Side-chain swaps in a minibinder against a Phytophthora ramorum SPOC domain protein

The target was the Spen paralogue and orthologue SPOC C-terminal domain-containing protein from Phytophthora ramorum.

Target sequence, possibly a single domain: MFPPQGRSPNRPPSADMIRKRDRSWERGGPPPDMMRRPFNGPLPDSPRMMEPRPFDAPSEWNFELKRSGKVKCRCRATSMSVGFNGPLPLYLNVMGLPHLSRSPEFLQLERPNVKRSVYELKPETMADANGYREFIDYLIQGRGGHARAGAASEMESQGIKIFILPPGQAARQLGYKAEHMIAVLRSH

Starting minibinder, 67 residues: SSEDLEEENERLLESIIERARAMGSEEADRVVRIVEGMDDTEDAFFLLWLELDDNSEPIKAYWRRNQ

The two are predicted to dock like this:
Amino acid sequence: MFPPQGRSPNRPPSADMIRKRDRSWERGGPPPDMMRRPFNGPLPDSPRMMEPRPFDAPSEWNFELKRSGKVKCRCRATSMSVGFNGPLPLYLNVMGLPHLSRSPEFLQLERPNVKRSVYELKPETMADANGYREFIDYLIQGRGGHARAGAASEMESQGIKIFILPPGQAARQLGYKAEHMIAVLRSH
Amino acid sequence: SSEDLEEENERLLESIIERARAMGSEEADRVVRIVEGMDDTEDAFFLLWLELDDNSEPIKAYWRRNQ
């Protein structure tokens, strides 16, 4: 008998003031987001947009890696699989830090039609090497004694969840033998 | 206090679970059953974020509050 946490009394369900239409892939295409996050909106004429070409998916993707809005380094991402065929953000802002140890289990709870694109992340330049290594250490040291993965939401309008895994056992349990961080772009 | 923050996070988690039940899909019901068996609030938020597309805003609010 384990009520490990008392169940909080529930407020009326009308707390559903969260808009149901916040499912990004149902808003008629990429979101028209013009702030400092990567711009993944409808394909405007802006040169900073990474428009997919009709016959290929980008195998290389460069972005700014952030933690809670603070830049950590720039990354060069190289596809380890079929690359994602769609707009890719110019930055990833890690806001969530899920437990790394649970990531293989949860990512393997696949529904039919879940798709993944996996990228190996390296520092974009030599100047990024220290920040990149520090971020790996940050995830591995973790919070509360538990190593972490990174979770980012810049592709939510496209129905994509983004995970950043440090190199190590969790990535290997998922079948990735990278010596570097990986980014996993997983469809809903 | 940390007890107040934990109580608030539990309240938020229950509201997300209620929304998932209201979706009525087999996928949402399966995720809810798994989450209700969990002892760890962070793992529950992680799985809900991963598996339920239209719950992202409350979970992002949780992340912002728990930076």

All structures were computed, and every verdict on binding was drawn from those predicted interfaces rather than measured.

The first design introduced Glu6Asp, Phe46Ile, Glu51Gln and Leu52Ala into the binder. In its third helix, Phe46 had packed against the target's Pro98, Phe106 and Phe163, and Glu51 had formed salt bridges with Arg111 and Arg186; Leu52 only grazed Lys161, and Glu6 had no partner. What these swaps did was sharply reduce predicted binding. The pose shifted, Gln51 found no steady contact, and Ile46 reached only the target's Gly96 and Pro98. Lost aromatic packing was a plausible cause, though it was not isolated.

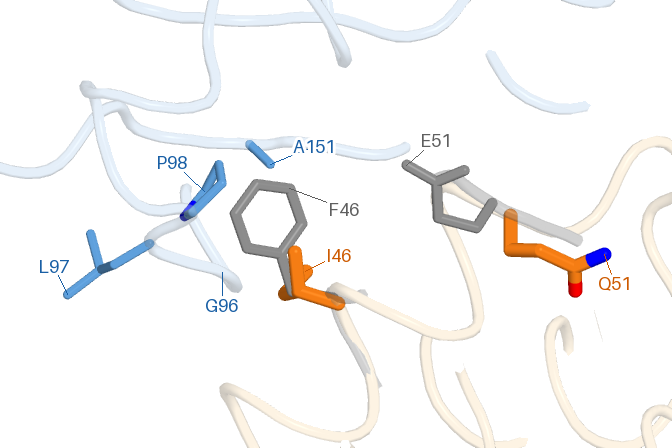
Phe46Ile and Glu51Gln near target Gly96, Leu97, Pro98 and Ala151, with old side chains gray, new ones orange and target residues blue. Only one of the repeated predictions is pictured each time, with dashes for its possible hydrogen bonds; only those that persist from model to model count as bonds in the text.

Glu42Asp and Trp49Ser both altered the third helix. Glu42 had touched the target's His99 and paired with Arg148, while Trp49 had covered Ala151, Lys161 and Phe163. The predicted affinity trailed far behind that of the incumbent, still the starting design. No reliable pose emerged, perhaps because serine could not fill the space left by the large indole ring.

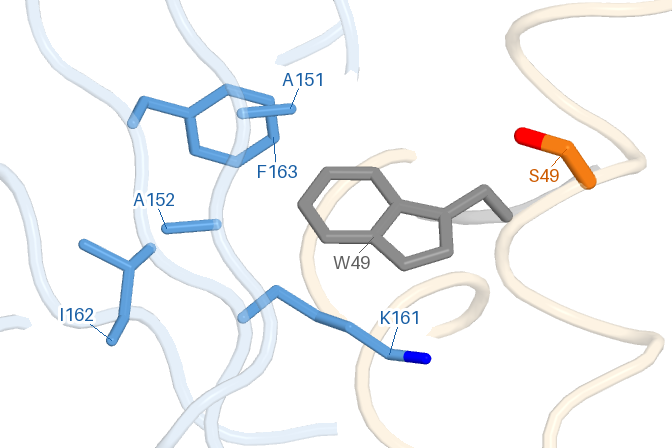
Trp49Ser beside target Ala151, Lys161 and Phe163.

Another design combined Glu18Met, Asp39Pro, Asp53Ala and Glu57Asn. The loop residue Asp53 had rested on the target's His188 and Glu57 had lain near the like-charged Glu156; the other two made no steady contact. Under these swaps, modelled binding was much worse. The binder could not be placed with confidence, and any relief of charge repulsion was apparently outweighed.

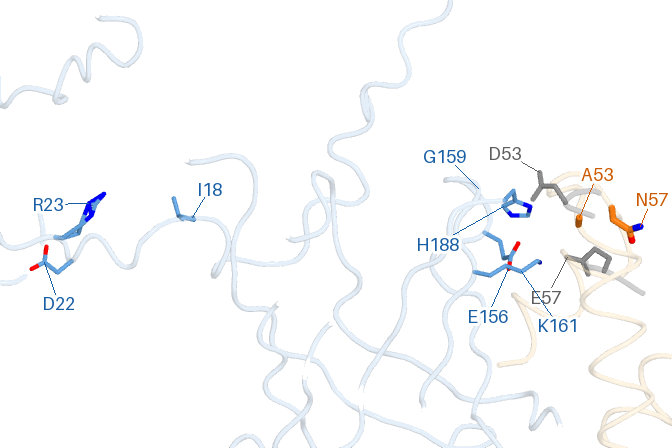
Asp53Ala and Glu57Asn near target Glu156, Lys161 and His188.

Arg30Lys changed a second-helix residue that brushed the target's Leu109 and Arg111, and Leu47Phe a third-helix residue packed on Phe106. Against the target, the variant was predicted to perform on par with the incumbent, which was retained. In a shifted pose, Lys30 had no steady partner and Phe47 touched the target's Phe106 and Leu109, suggesting room for a larger hydrophobic group without clear benefit.

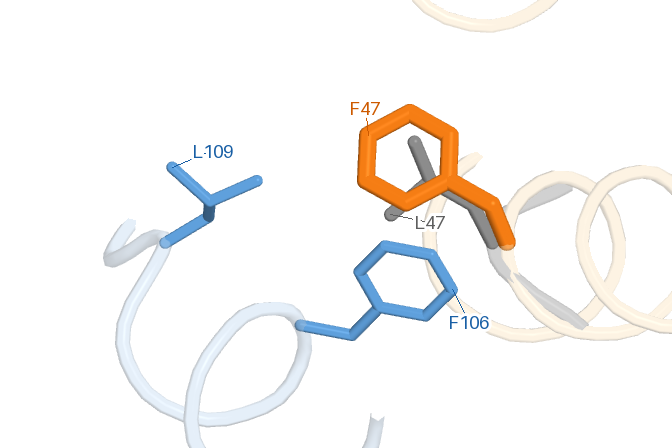
Leu47Phe with target Phe106 and Leu109.

Glu14Ala, away from the interface, was joined by Leu47Ile, Glu51Gln and Asp53Pro, whose original residues had met the target's Phe106, its Arg111 and Arg186, and its His188, respectively. These swaps left predicted binding about as it was, and none was kept. The pose moved, with Ile47 on the target's Phe106 and Leu109 and Pro53 still on His188. Gln51 packed against the target's Leu109 and hydrogen-bonded with Arg111, Arg186 and His188. A neutral polar residue could apparently replace the acid here, which cast more suspicion on Phe46Ile in the first design.

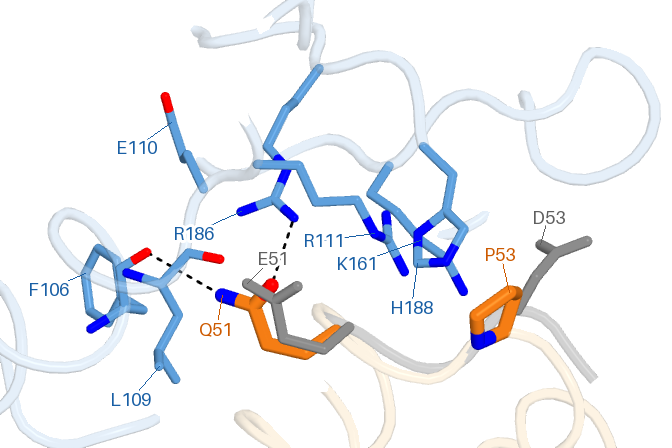
Glu51Gln and Asp53Pro near target Leu109, Arg111, Arg186 and His188.

Glu18Val altered a non-contacting position, while Lys60Thr replaced a fourth-helix lysine paired with the target's Glu156. The computed affinity roughly equalled that of the incumbent, which stayed. Thr60 packed against the target's Ser153 and Glu156 in a shifted pose, so the salt bridge seemed dispensable.

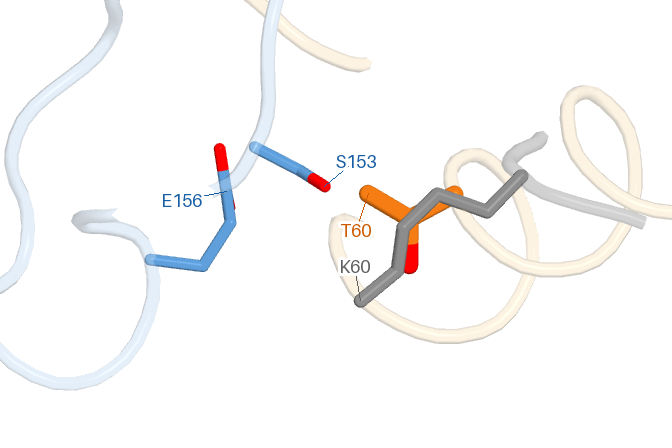
Lys60Thr with target Ser153 and Glu156.

Glu14Arg, Asp53Asn, Asp54Pro and Lys60Glu came together. Of the old residues, only Asp53, on the target's His188, and Lys60, on Glu156, had steady partners. Under this combination, predicted binding was far worse. The binder adopted a different pose, with Asn53 hydrogen-bonded to the target's Glu156 and Glu60 against Met95. Repulsion between the new Glu60 and the target's Glu156 may have contributed, as may a proline constraining the loop.

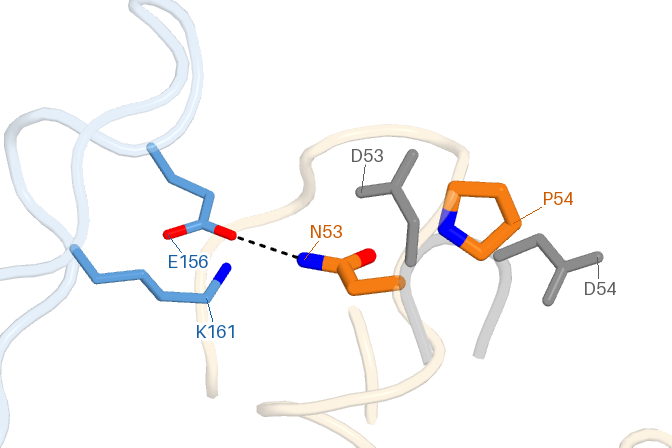
Asp53Asn and Asp54Pro near target Glu156 and Lys161.

The next design carried Glu18Gln, Trp49Tyr, Arg64Met and Gln67Asp. Trp49 had lain across the target's Ala151, Lys161 and Phe163, Arg64 had grazed Met95, Gln67 had hydrogen-bonded to Ser68, and Glu18 had no contact. Against the target, this variant was predicted to perform far below the incumbent. No dependable pose was found. Tyrosine, though aromatic, may have been too small to replace tryptophan, but the accompanying swaps left this uncertain.

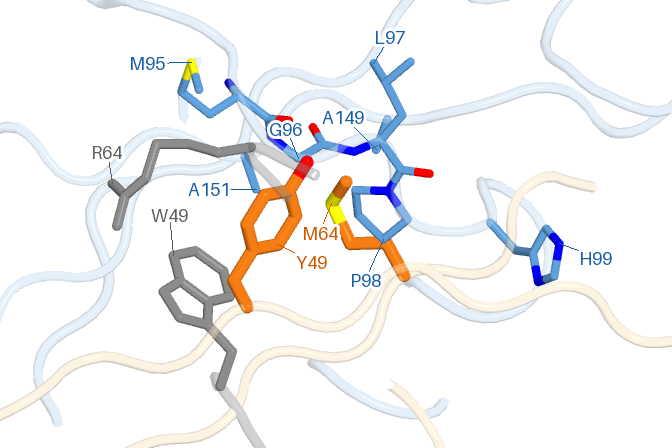
Trp49Tyr and Arg64Met near target Met95, Gly96 and Ala151.

Asp43Asn was paired with Asp53Tyr. Asp43, in the third helix, had formed a salt bridge with the target's Arg102, hydrogen-bonded to His99 and touched Phe106; Asp53 had met His188. The effect was a steep fall in predicted binding, with no trustworthy pose. Asparagine kept the size of aspartate but lacked its charge, implicating the salt bridge, although the bulky tyrosine could also have been responsible.

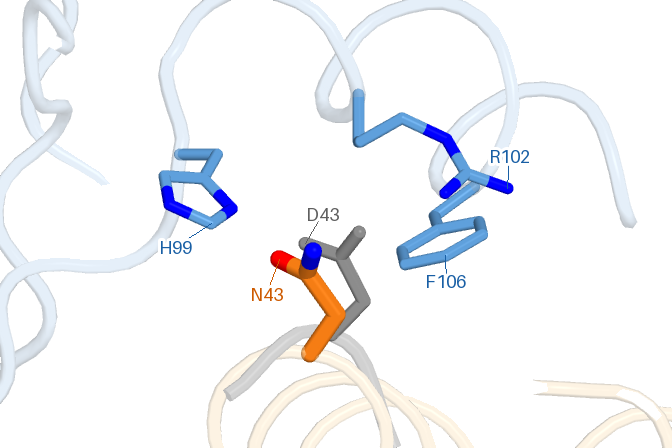
Asp43Asn beside target His99, Arg102 and Phe106.

Asp40Asn and Asp43Gln turned two acids into amides, the first at the fringe of the target's His99 and the second bound to His99 and Arg102. The expected affinity fell well short of the incumbent's. The complex could not be modelled confidently, consistent with a need for negative charge opposite the target's Arg102.

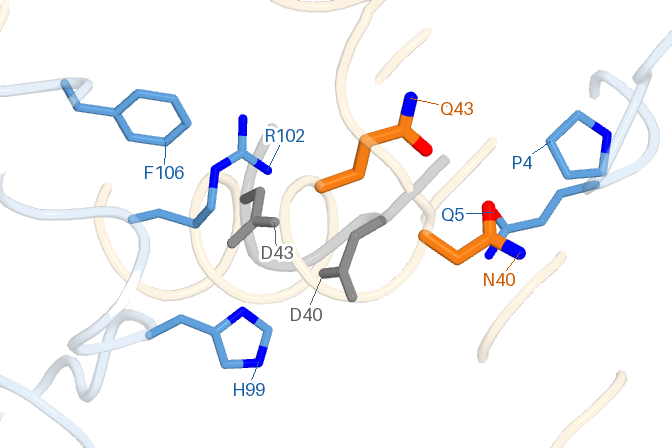
Asp43Gln and Asp40Asn near target His99, Arg102 and Phe106.

A further design combined Glu10Ala, Arg30Asn, Asp40Glu and Leu50Phe. The first three positions made marginal contact or none, whereas Leu50, in the third helix, nestled among the target's Phe106, Leu107, Phe163 and Arg186. Under these swaps, computed binding was much worse, and no convincing pose remained. A rigid phenyl ring may have overfilled the space that leucine occupied.

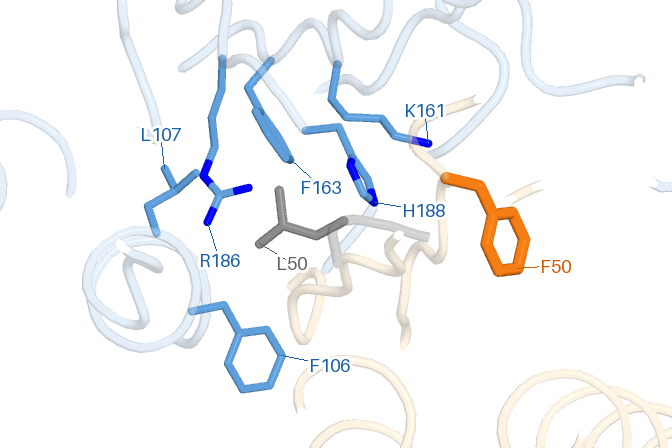
Leu50Phe among target Phe106, Leu107, Phe163 and Arg186.

Glu51His and Lys60Arg altered the binder's salt-bridge partners for the target's Arg111 and Arg186 and for its Glu156, respectively. Against the target, the variant was predicted to outperform the incumbent, and it took its place. His51 packed on the target's Leu109 and Glu110 and hydrogen-bonded to Arg186 and the backbone of Phe106. Arg60 kept the bridge to the target's Glu156 while packing against it and Ser153. The pose shifted, bringing the binder's Arg30 and Ile34 onto the target's Leu109. Both new side chains combined packing with polar bonding, a likely advantage, though their contributions could not be separated.

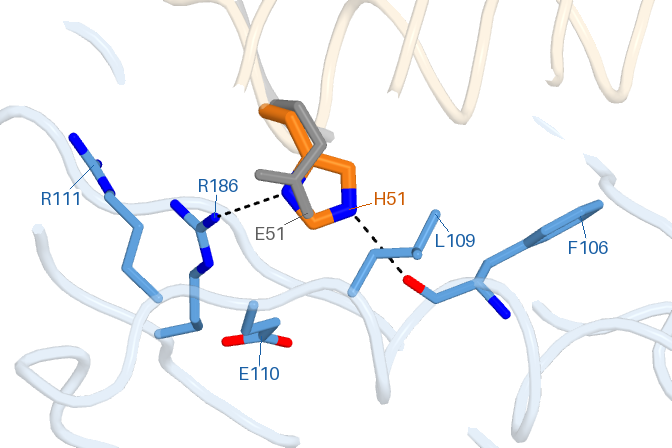
Glu51His with target Phe106, Leu109, Glu110, Arg111 and Arg186.

This incumbent then received Glu27His, Ile34Leu, Leu47Val and Ser56Asn. In the second helix, Glu27 had paired with the target's Arg111 and Ile34 had touched Leu109; further along, Leu47 had contacted Phe106 and Leu109, and Ser56 had hydrogen-bonded to Glu156. What the swaps did was boost predicted binding, and all four were carried forward. His27 packed on the target's Arg111, Leu34 spanned Glu105 and Leu109, Val47 kept only Phe106, and Asn56 lay against Glu156 while hydrogen-bonding to Lys161. The binder's Val31 also reached the target's Leu109, and its Asp39 and Glu42 gained salt bridges to Arg102 and Arg148. The benefit may have come from this broader adjustment, and no single swap could be credited.

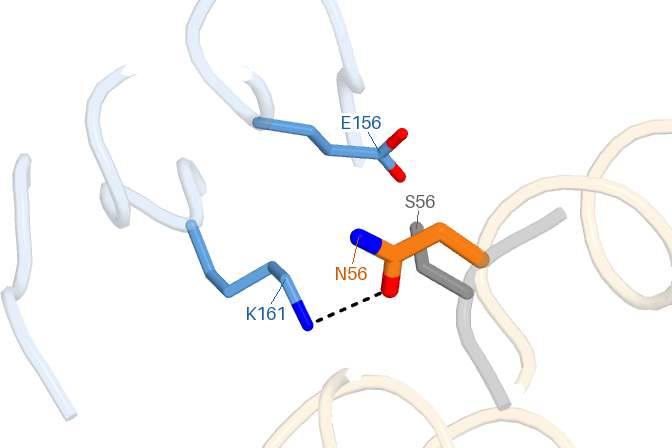
Ser56Asn with target Glu156 and Lys161.

Met38Leu, Asp39Glu, Trp49Asp and Arg60Tyr followed. The loop residues Met38 and Asp39 had engaged the target's Phe106 and Arg102, Trp49 had covered Ala151 through Ser153 and Lys161, and both Trp49 and Arg60 had bonded to Glu156. The predicted affinity trailed the new incumbent's by a wide margin, and the pose was unresolved. Replacing the indole with a small acid near the target's Glu156 probably cost packing and added repulsion.

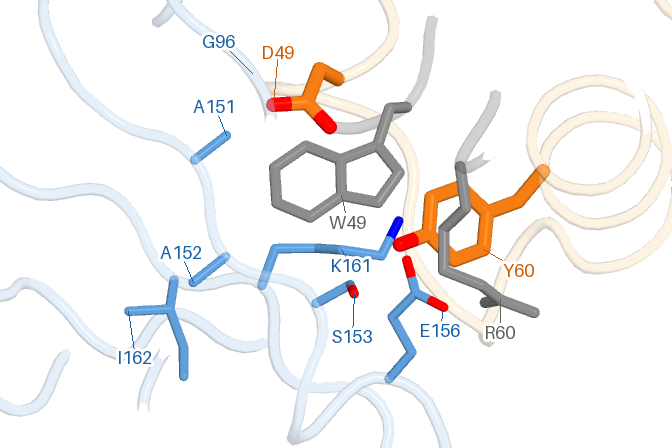
Trp49Asp and Arg60Tyr near target Ala151, Ser153, Glu156 and Lys161.

Leu34Gln, Asp40Thr, Asp43Ser and Arg60Trp were tested together. Leu34 had packed on the target's Glu105 and Leu109, Asp40 on His99, and Asp43 and Arg60 had held salt bridges to Arg102 and Glu156. Under these swaps, modelled binding was far weaker, with no credible placement. Serine could not supply the charge of Asp43, but the polar Gln34 or bulky Trp60 might also have interfered.

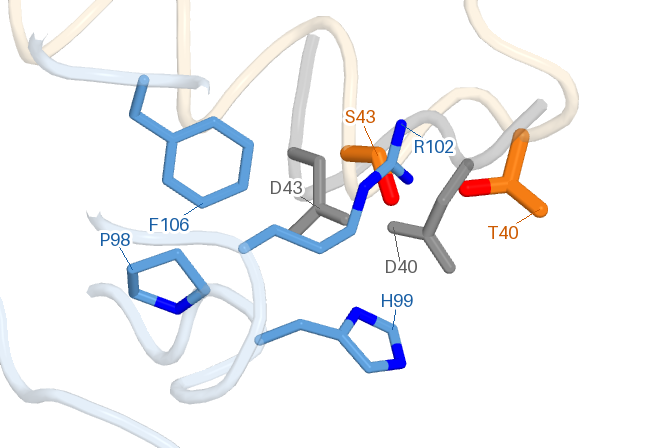
Asp43Ser and Asp40Thr near target His99, Arg102 and Phe106.

Leu12Asp changed a first-helix residue with no steady target contact, and Met38Phe the loop residue lying on the target's Phe106. Against the target, this design was predicted to fare much worse than the incumbent. It yielded no reliable pose. The contacts offered little explanation, but a charge replacing leucine could have disturbed the binder's own fold.

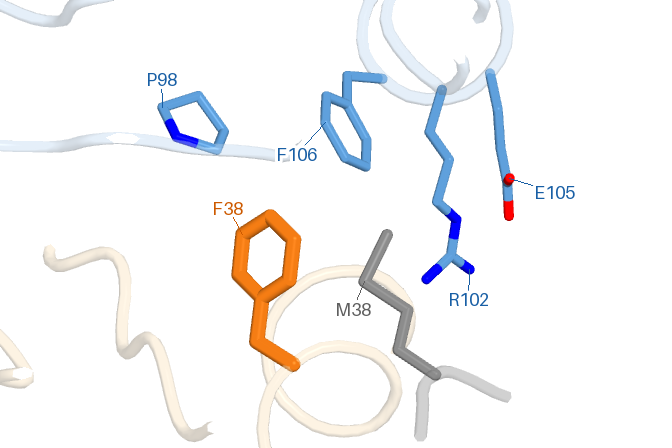
Met38Phe near target Pro98, Arg102, Glu105 and Phe106.

Met38Phe was also combined with Asp53Pro. Met38 had touched the target's Phe106, and Asp53 by now bonded to both Lys161 and His188. The pair left predicted binding essentially unchanged and was not adopted. Phe38 rested on the target's Arg102, Pro53 stayed on His188, and Leu50 gained packing on Lys161 and Phe163. Tolerance of phenylalanine here pointed to Leu12Asp as the likelier cause of the preceding loss.

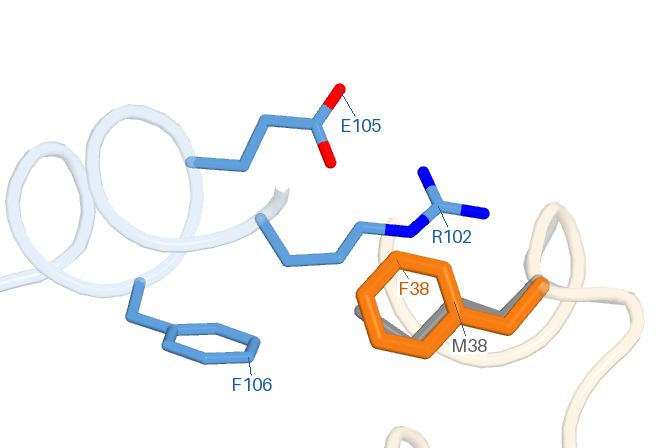
Met38Phe beside target Arg102, Glu105 and Phe106.

Asp43Trp and Asp53Thr replaced the acids that engaged the target's His99 and Arg102 and its Lys161 and His188, respectively. The computed affinity was far below the incumbent's, and no pose could be assigned with confidence. Because the charge at binder position 53 had appeared dispensable, the large, neutral tryptophan at 43 was the stronger suspect.

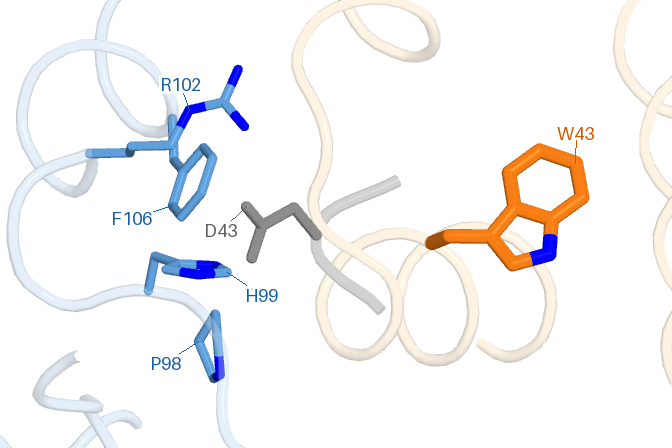
Asp43Trp near target Pro98, His99, Arg102 and Phe106.

The best design overall therefore carried Glu27His, Ile34Leu, Leu47Val, Glu51His, Ser56Asn and Lys60Arg. It had a confidently modelled interface and was predicted to bind better than the starting design.

Its sequence was: SSEDLEEENERLLESIIERARAMGSEHADRVVRLVEGMDDTEDAFFVLWLHLDDNNEPIRAYWRRNQ

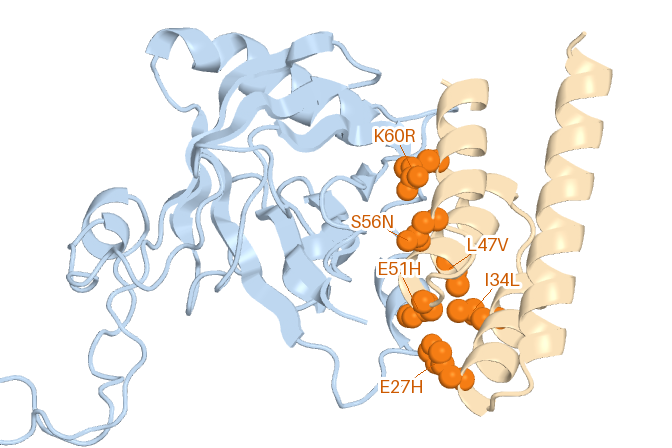
The final complex, with the target pale blue, the binder pale orange and side chains that differ from the start as orange spheres.

The predictions favored an interface built on the binder's third helix: aspartate at 43 facing the target's His99 and Arg102, phenylalanine at 46 against Pro98, Phe106 and Phe163, tryptophan at 49 across Ala151 to Ser153 and Lys161, and leucine at 50 beside Arg186. Every design altering one of these fared far worse, although each also carried other swaps. Binder Glu42, paired with the target's Arg143 and Arg148, and Trp63, on Met95, Gly96 and Ala151, extended the interface, but their importance was not tested separately.

Around this core, the models preferred hydrophobic side chains at binder positions 34 and 47, near the target's Leu109 and Phe106, with several shapes accepted at 47. They also favored residues able to both pack and hydrogen-bond: histidine at 51 by the target's Leu109 and Arg186, asparagine at 56 by Lys161, and arginine at 60 by Glu156. Binder position 53 tolerated proline, whereas its other replacements appeared only in much weaker designs. The predictions argued against removing the charge at 43, shrinking the aromatics at 46 and 49, enlarging Leu50, placing an acid or a bulky aromatic at 60, and charging Leu12, even though it made no steady contact with the target.